# Mutating a nanobody against a VapC45 PIN-like protein

The target was a VapC45 PIN-like domain-containing protein from Acetobacteraceae, and the binder was a 118-residue nanobody.

Target sequence: MRFVFDENHPPILARVVAPLGELDGHNVTSVRDLGIAGMKDVELFGVLVDDTVRTVLLTTDKAMSRRQHEVAAIRDTGAIVVVGCKGWNQQGDVIERARHLVWWWPMMVQCAGNADRGSFLELPWSSKVAMLKRWRA

Starting nanobody: QVQLVESGGGLVRPGGSLRLSCAASGSTFIALVMGWYRQAPGKQRELVARITSSGSTNYADSVKGRFTISRDNAKNAVYLQMNSLKPEDTAVYYCNALFRGRWLEAYWGQGTQVTVSS

This is the structural model for those sequences.
């Protein structure tokens, strides 16, 4: 799978988990490291999504709430979207968020790999790893 | 191995013009996206302009109307025409190119200095 962190996540979070993704043949990067940060969704998903590779976008609840009117269009691209829960940026510093991502990484990969195309999944702030629930605004 | 080489930087007076060029070598694929970024001393690298293989463009607000990005898909080359240059445009300018292979892979040039001074 191809995992892409949007500009609502620091690029370091993608870089931390990229070696873990590579162990199972996944590519992990960020829109900032790709040079496509700030691209509008229609153009962005046109660059990111193709039929040969399952694409997973990582974003936040705050970012998705600001663009709620685009959820249907994003779903129609067939990308999987993993949404950090409400208050994600208030849950500890970047180090704690990196640690949380490493802890949840195997479950997130499993859920994203099995999700129907166009699914929106929530990544919670919890120490108890469980299957990701559907994200609803 | 993809390599990006910038050229066309230099010293210019305020109100002057420069044209930056960058070519990607080492790939037979057309880059999906090419762009220019800049970094002034003590500041974060920022987008200047970006262009897709279909010609869709995006500019930073600070350069709109003064800078024009263009590309040659056959050469995998990108150009930045910089007019009405200001001292605040002084920075190292970096070329960027995004390729679709097995994965999305971004490449960055080493940068070219642009100095706008009296």
């Amino acid at each position: 799978m191809r995992f892409v962190f949007d500009e609502n996540h620091p690029p370091i979070l993608a870089r931390v988990v990229a070696p873990l993704g590579e162990l199972d043949g996944h590519n992990v990067t960020s829109v900032r490291d790709l040079g496509i940060a700030g691209m509008k969704d229609v153009e962005l998903f046109g660059v990111l999504v193709d039929d040969t590779v399952r694409t997973v976008l990582l974003t936040t609840d705050k970012a998705m709430s600001r663009r709620q009117h685009e959820v249907a269009a994003i779903r129609d691209t067939g990308a999987i979207v993993v949404v950090g829960c409400k208050g994600w940026n208030q849950q500890g510093d970047v180090i704690e968020r990196a640690r949380h991502l490493v802890w949840w990484w195997p479950m997130m990969v499993q859920c994203a790999g099995n999700a129907d195309r166009g699914s929106f999944l929530e990544l919670p702030w919890s120490s108890k790893v469980a299957m990701l629930k559907r994200w609803r605004a | 191995q993809v390599q990006l080489v910038e050229s066309g930087g230099g010293l210019v007076r305020p109100g002057g013009s420069l044209r930056l060029s960058c070519a990607a070598s080492g790939s037979t694929f057309i880059a999906l996206v090419m762009g220019w970024y800049r970094q002034a001393p003590g500041k974060q690298r920022e987008l200047v302009a970006r262009i897709t293989s279909s010609g869709s463009t995006n500019y930073a607000d600070s350069v709109k109307g003064r800078f024009t990005i263009s590309r040659d898909n056959a050469k995998n080359a990108v150009y930045l025409q910089m007019n009405s240059l200001k001292p605040e445009d002084t920075a190292v300018y970096y070329c960027n190119a995004l390729f679709r292979g097995r994965w999305l892979e971004a490449y960055w040039g080493q940068g070219t200095q642009v100095t706008v001074s009296s």

The site combined helical target residues (including Leu34, Glu43, Val47 and Leu48), strand residues (including Arg2 and Asn27) and loops (Gly35 to Met39, Val49, Asp50 and Val53). Numbering ran sequentially along each chain, without an antibody scheme.

All structures and effects described here came from structure prediction, and binding was never measured. Each step mutated the binder's parent sequence, meaning the best design up to that point.

## 1. Position 103

As for tryptophan 103 to glutamate, the binder was predicted to bind about as well as before. In CDR3, Trp103 had lain against target Met1, Arg2, Gly25, His26 and Asn27. Glu103 kept only Asn27 but formed a hydrogen bond to it, which may have offset the lost packing. The parent sequence was retained.

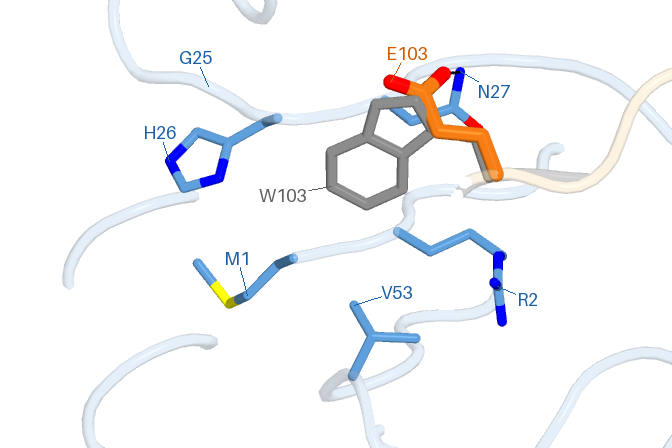
Tryptophan 103 (gray) to glutamate (orange), with target residues including Arg2, His26 and Asn27 (blue). Here and below, any dashes link polar atoms that lie close in one sampled model; the description keeps to bonds found in a majority of the models.

## 2. Position 104

Taken on its own, leucine 104 to valine appeared to favor binding in the model. Both CDR3 side chains touched target Arg2, Leu34 and Leu48. The new contacts arose elsewhere: binder Leu32 reached target Val47, and binder Arg100 reached target Arg2 and Val47. The shorter side chain may have let its neighbors settle closer in this background. This variant became the parent sequence.

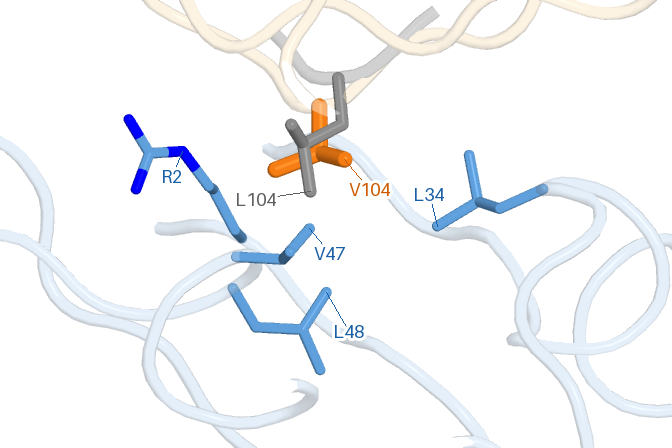
Leucine 104 to valine, with target Arg2, Leu34, Val47 and Leu48.

## 3. Positions 33, 101 and 104

What valine 33 to glycine, glycine 101 to glutamine and valine 104 to glutamine did to predicted binding was reduce it sharply. The variant could not be placed reliably and was discarded. In the parent, CDR1 Val33 had covered target Ile36, Met39 and Val47, while the Gly101 backbone bonded to target Arg2. Removing one hydrophobic side chain and putting an amide beside target Leu34 and Leu48 plausibly cost nonpolar packing.

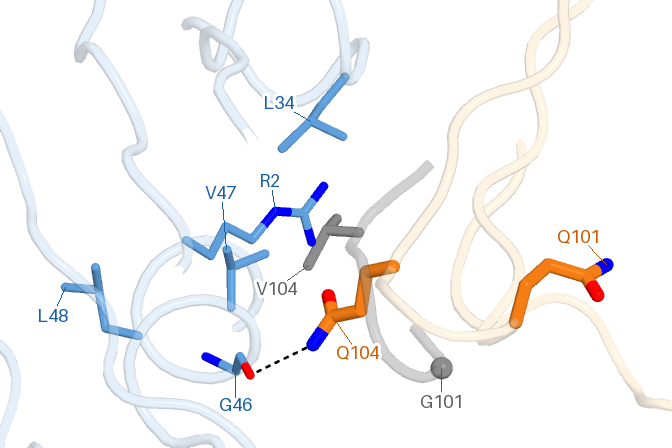
Valine 104 to glutamine and glycine 101 to glutamine, with target Arg2, Leu34 and Leu48.

## 4. Positions 102, 104 and 106

Arginine 102 to serine, valine 104 to threonine and alanine 106 to glycine, all within CDR3, strongly disfavored predicted binding. No dependable complex emerged, and the parent stood. Arg102 had bonded to target Arg2 through its backbone, and both Val104 and Ala106 had touched target Leu34. A new hydroxyl and a missing methyl group may have left that leucine poorly covered.

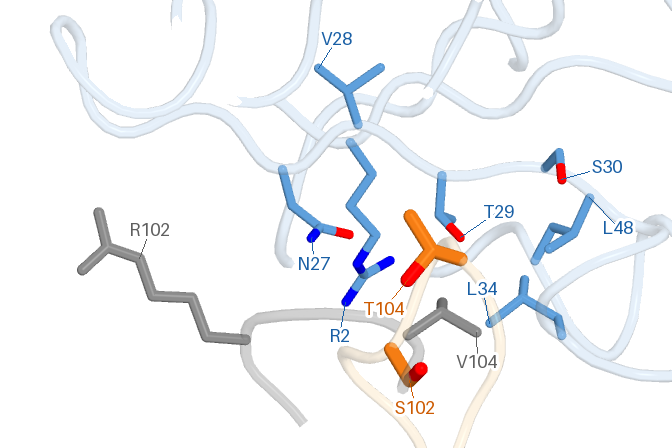
Valine 104 to threonine and arginine 102 to serine, laid onto the parent's pose, with target Arg2, Leu34 and Leu48.

## 5. Positions 56, 101 and 106

Against the parent sequence, serine 56 to asparagine, glycine 101 to threonine and alanine 106 to isoleucine were predicted to give a better binder. In CDR2, Asn56 kept serine's hydrogen bond to target Glu43 and added packing against it. Thr101 preserved the backbone bond to target Arg2, and Ile106 offered target Leu34 a larger nonpolar partner. Binder Trp103 gained a contact with target Met1, while binder Val104 lost target Arg2. No single mutation could be credited, and all three were carried forward.

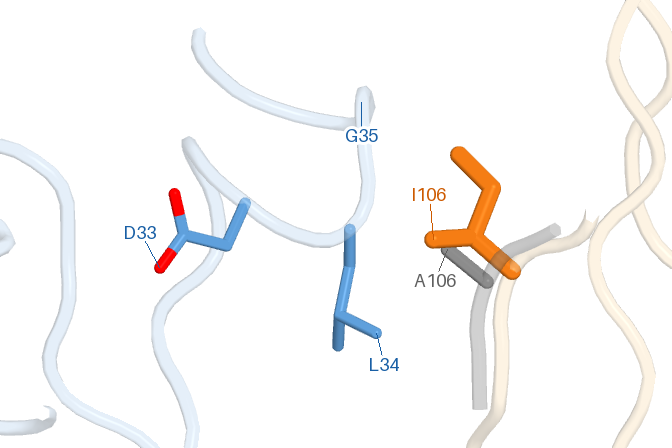
Alanine 106 to isoleucine, with target Asp33, Leu34 and Gly35.

## 6. Position 104

With valine 104 to leucine, predicted affinity was neither raised nor lowered appreciably relative to the parent. Leu104 kept target Leu34, exchanged Leu48 for Arg2 and added a backbone hydrogen bond to Asn27. Binder Arg100 gained a bond to the target Val49 backbone but lost packing on Val47. These exchanges seemingly cancelled, so valine's earlier advantage appeared to depend on the surrounding sequence. The parent kept Val104.

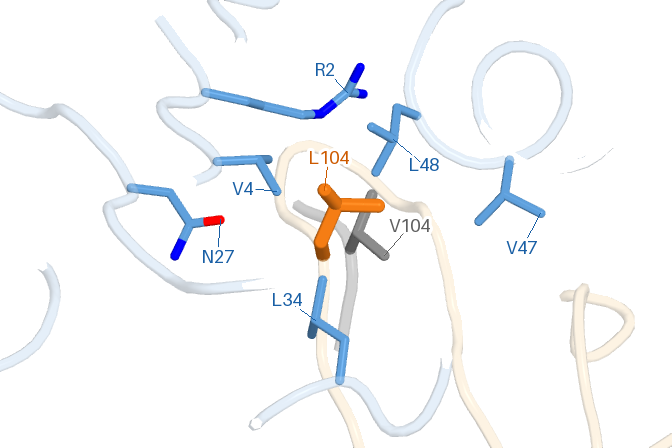
Valine 104 to leucine, with target Arg2, Asn27, Leu34 and Leu48.

## 7. Position 32

As for leucine 32 to aspartate, the binder ended up with far worse predicted binding. Leu32, in CDR1, had rested on target Val47, whereas the aspartate variant had no reliable placement. A carboxylate is costly to bury against a nonpolar side chain, and the nearby acidic target residues may also have repelled it. The mutation was dropped.

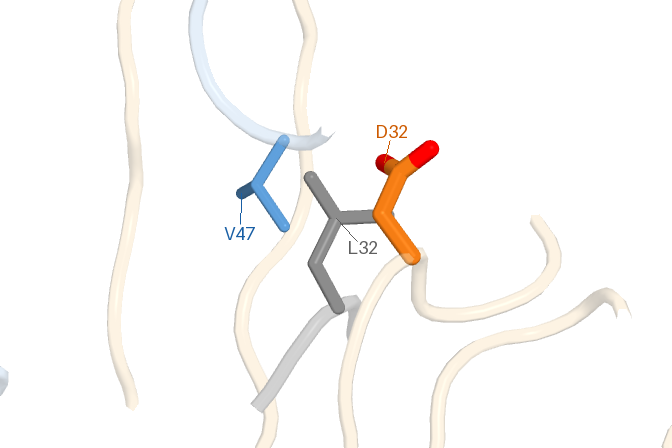
Leucine 32 to aspartate, with target Val47.

## 8. Positions 32, 56 and 102

Taken together, leucine 32 to valine, asparagine 56 to arginine and arginine 102 to tryptophan appeared to disfavor modelled binding heavily. Val32 still touched target Val47. Arg56 lay against target Glu43 but lost the hydrogen bond, despite its complementary charge. Trp102 met target Val53 and gave up the backbone bond to Arg2, while binder Trp103 lost target Met1 and Arg2. These losses probably outweighed the gains, which included a bond from binder Arg50 to the target Gly35 backbone. The parent was unchanged.

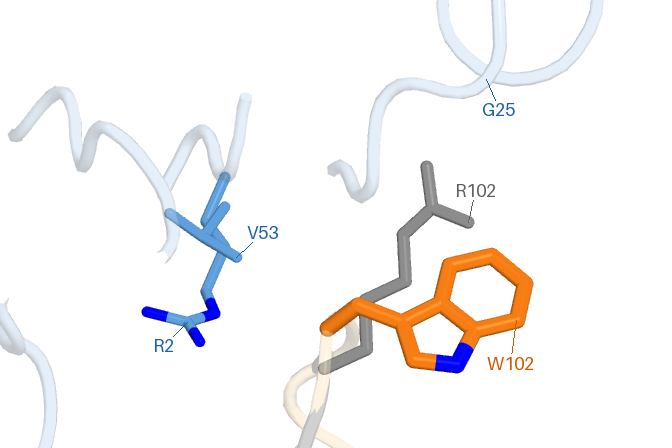
Arginine 102 to tryptophan, with target Arg2, Gly25 and Val53.

## 9. Positions 98, 100 and 101

The effect of leucine 98 to glycine, arginine 100 to glutamine and threonine 101 to asparagine was a large fall in predicted binding. The binding mode became uncertain, and the variant was rejected. Leu98 had covered target Leu34 and Ile36, and the Thr101 backbone had bonded to target Arg2. Arg100 had formed a salt bridge with target Asp50 and hydrogen bonds to the Gly46 and Val47 backbone. Glycine could not supply that packing, nor glutamine that charge, and either might explain the loss.

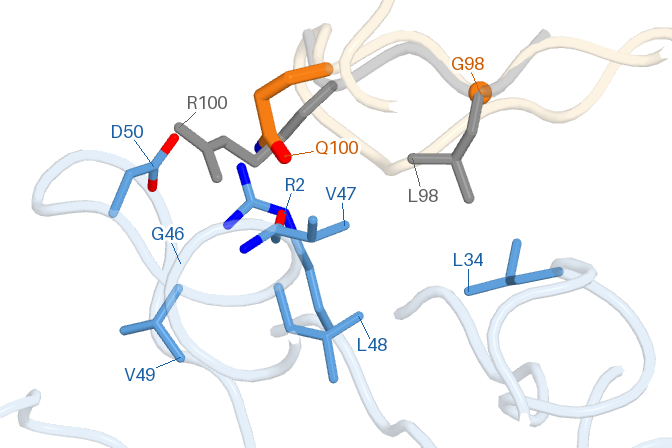
Arginine 100 to glutamine and leucine 98 to glycine, laid onto the parent's pose, with target Leu34, Gly46, Val47 and Asp50.

## 10. Positions 32, 103 and 104

Leucine 32 to alanine, tryptophan 103 to glycine and valine 104 to leucine, within the binding loops, greatly disfavored predicted binding. Ala32 only grazed target Val47, and Gly103 reduced tryptophan's broad footprint to marginal contact with target Arg2 and Asn27. Leu104 added target Arg2, Thr29 and a backbone bond to Asn27, evidently without compensating for the two truncations. The parent was kept.

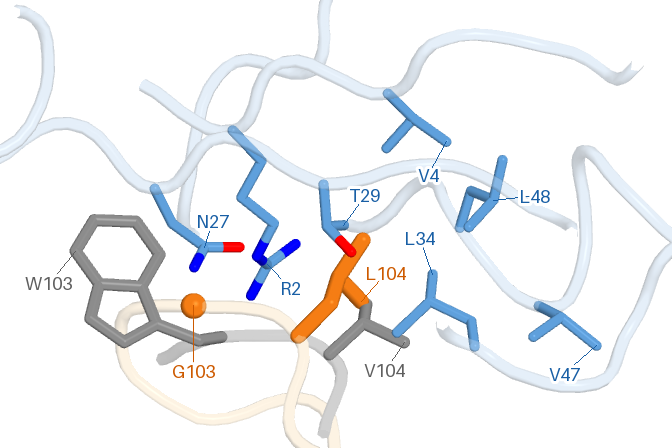
Valine 104 to leucine and tryptophan 103 to glycine, with target Arg2, Asn27, Thr29 and Leu34.

## 11. Positions 50, 52 and 106

Against the parent, arginine 50 to serine, threonine 52 to serine and isoleucine 106 to threonine were predicted to give a much poorer binder. No trustworthy arrangement was found, and none of them was kept. In CDR2, Arg50 had stretched over target Ile36 and Met39 and bonded to the Ala37 backbone, a reach serine lacks. Thr52 had only brushed target Met39 and Glu43. Threonine 106 was also a more polar partner for target Leu34.

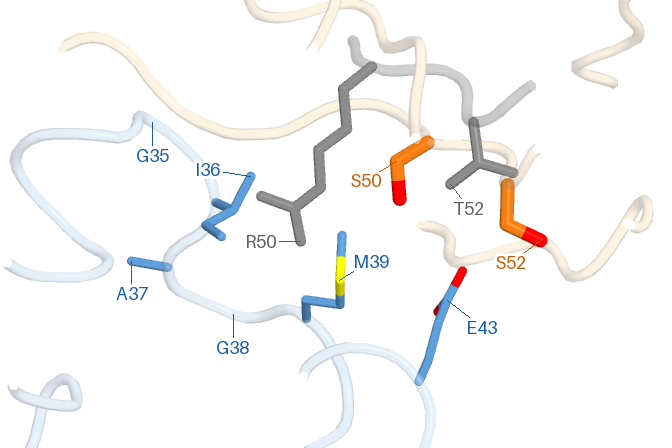
Arginine 50 to serine and threonine 52 to serine, with target Ile36, Ala37, Met39 and Glu43.

## 12. Positions 50, 100 and 103

With arginine 50 to phenylalanine, arginine 100 to tryptophan and tryptophan 103 to methionine, predicted affinity was greatly lowered. The complex was too uncertain to interpret, and the parent remained. Aromatic rings offered bulk but were unlikely to reproduce the arginines' bonds to the target backbone or the salt bridge to target Asp50. Methionine also had less surface to present around target Asn27.

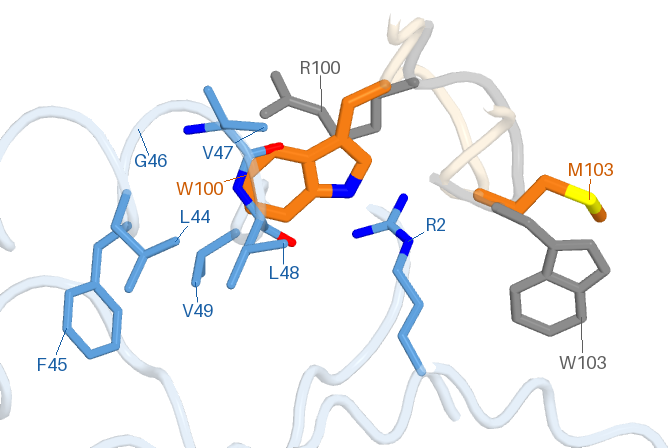
Arginine 100 to tryptophan and tryptophan 103 to methionine, laid onto the parent's pose, with target Arg2, Gly46, Val47 and Leu48.

## 13. Positions 50, 100 and 102

As for arginine 50 to lysine, arginine 100 to threonine and arginine 102 to serine, the binder was predicted to bind far worse. It had no credible placement and was set aside. Lysine kept the charge at position 50, but threonine had neither the charge nor the length to pair with target Asp50. Ser102 could in principle have kept the backbone bond to target Arg2. The individual effects remained unresolved.

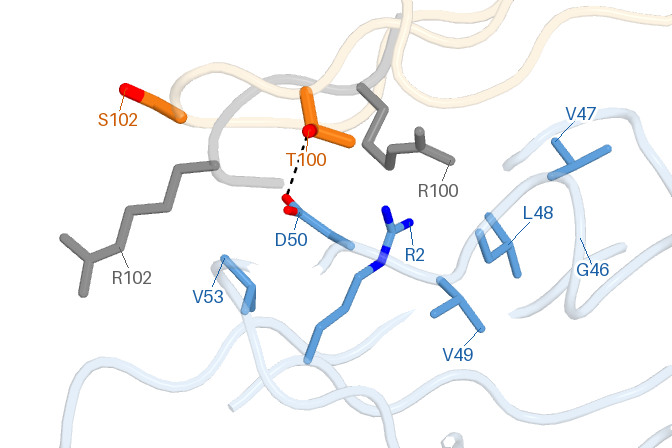
Arginine 100 to threonine and arginine 102 to serine, with target Arg2, Gly46, Val47 and Asp50.

## 14. Positions 50, 56 and 98

Taken together, arginine 50 to tryptophan, asparagine 56 to tyrosine and leucine 98 to isoleucine appeared to disfavor computed binding strongly. All three kept their packing partners, but Trp50 lost the hydrogen bond to target Ala37 and Tyr56 lost the one to target Glu43. Binder Arg100 also lost its bond to target Gly46 and its packing on Val47. Packing alone thus seemed insufficient here, and the parent was retained.

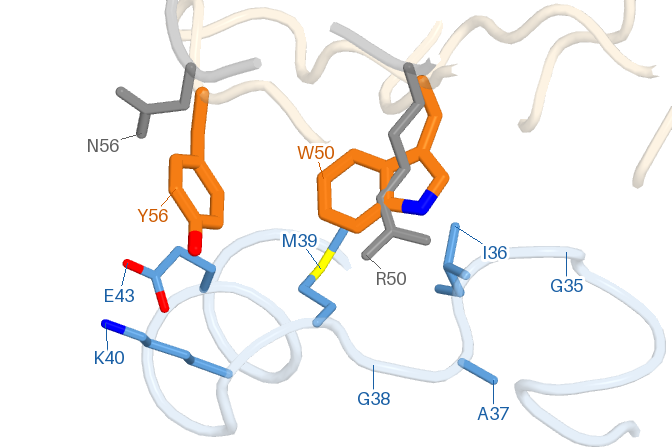
Arginine 50 to tryptophan and asparagine 56 to tyrosine, with target Ile36, Ala37, Met39 and Glu43.

## 15. Positions 103, 104 and 105

What tryptophan 103 to glycine, valine 104 to leucine and glutamate 105 to tyrosine did to predicted binding was improve it. Gly103 again made little contact. Leu104 kept target Leu34 and Leu48, adding Arg2 and a backbone bond to Asn27. Like the glutamate, Tyr105 merely skimmed target Leu34, and it also brushed Asn27. Binder Arg50 and Arg100 gained bonds to the target backbone at Gly35 and Val49, respectively.

This variant differed from that of step 10 only in keeping Leu32 and carrying Tyr105, so one or both accounted for the contrast. The faint contacts of Tyr105 did not explain the gain. All three mutations were adopted.

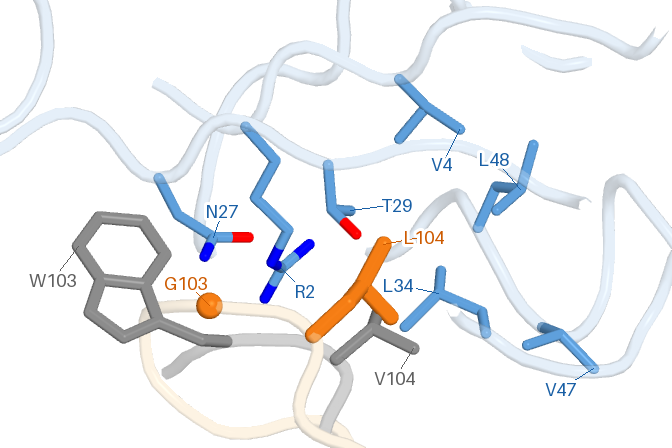
Valine 104 to leucine and tryptophan 103 to glycine, with target Arg2, Asn27, Leu34 and Leu48.

## The final design and the target's preferences

The step 15 variant was the best overall, with a confidently modelled interface and far better predicted binding than the start. It carried Asn56, Thr101, Gly103, Tyr105 and Ile106, with position 104 restored to leucine.

Final nanobody: QVQLVESGGGLVRPGGSLRLSCAASGSTFIALVMGWYRQAPGKQRELVARITSSGNTNYADSVKGRFTISRDNAKNAVYLQMNSLKPEDTAVYYCNALFRTRGLYIYWGQGTQVTVSS

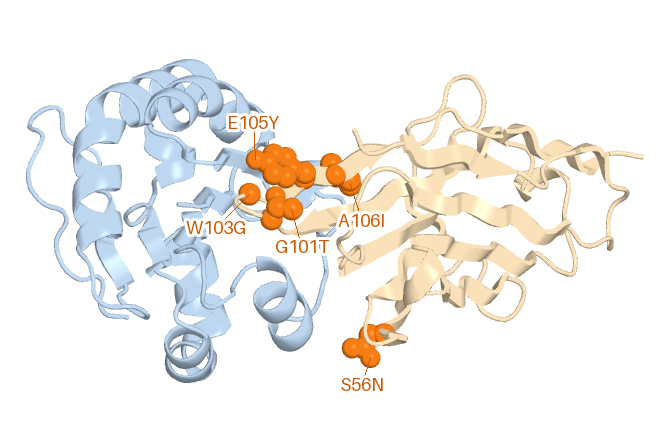
The final complex, with the target in pale blue, the binder in pale orange and side chains differing from the start as orange spheres.

The predictions favored aliphatic cover for the target's nonpolar residues: binder Leu32 on Val47, Val33 and Leu98 on Ile36, and Leu98, Ile106 and leucine or valine 104 on Leu34. They also favored arginine at binder position 50, bonding to the target backbone at Gly35 and Ala37, and at position 100, bonding to the backbone near Val47 and pairing with Asp50. Every variant replacing either arginine fared far worse, although each carried other mutations too.

A small hydrogen-bonding side chain at binder position 56 suited target Glu43. Binder positions 101 and 102 held target Arg2 through their backbones, framework Tyr37 bonded to target Gly35, and the bulk of Trp103 was dispensable. The predictions argued most directly against aspartate at binder position 32. From combined mutations, they also argued against shrinking the aliphatic contacts to glycine or alanine, making them polar, or trading hydrogen bonds for bulk.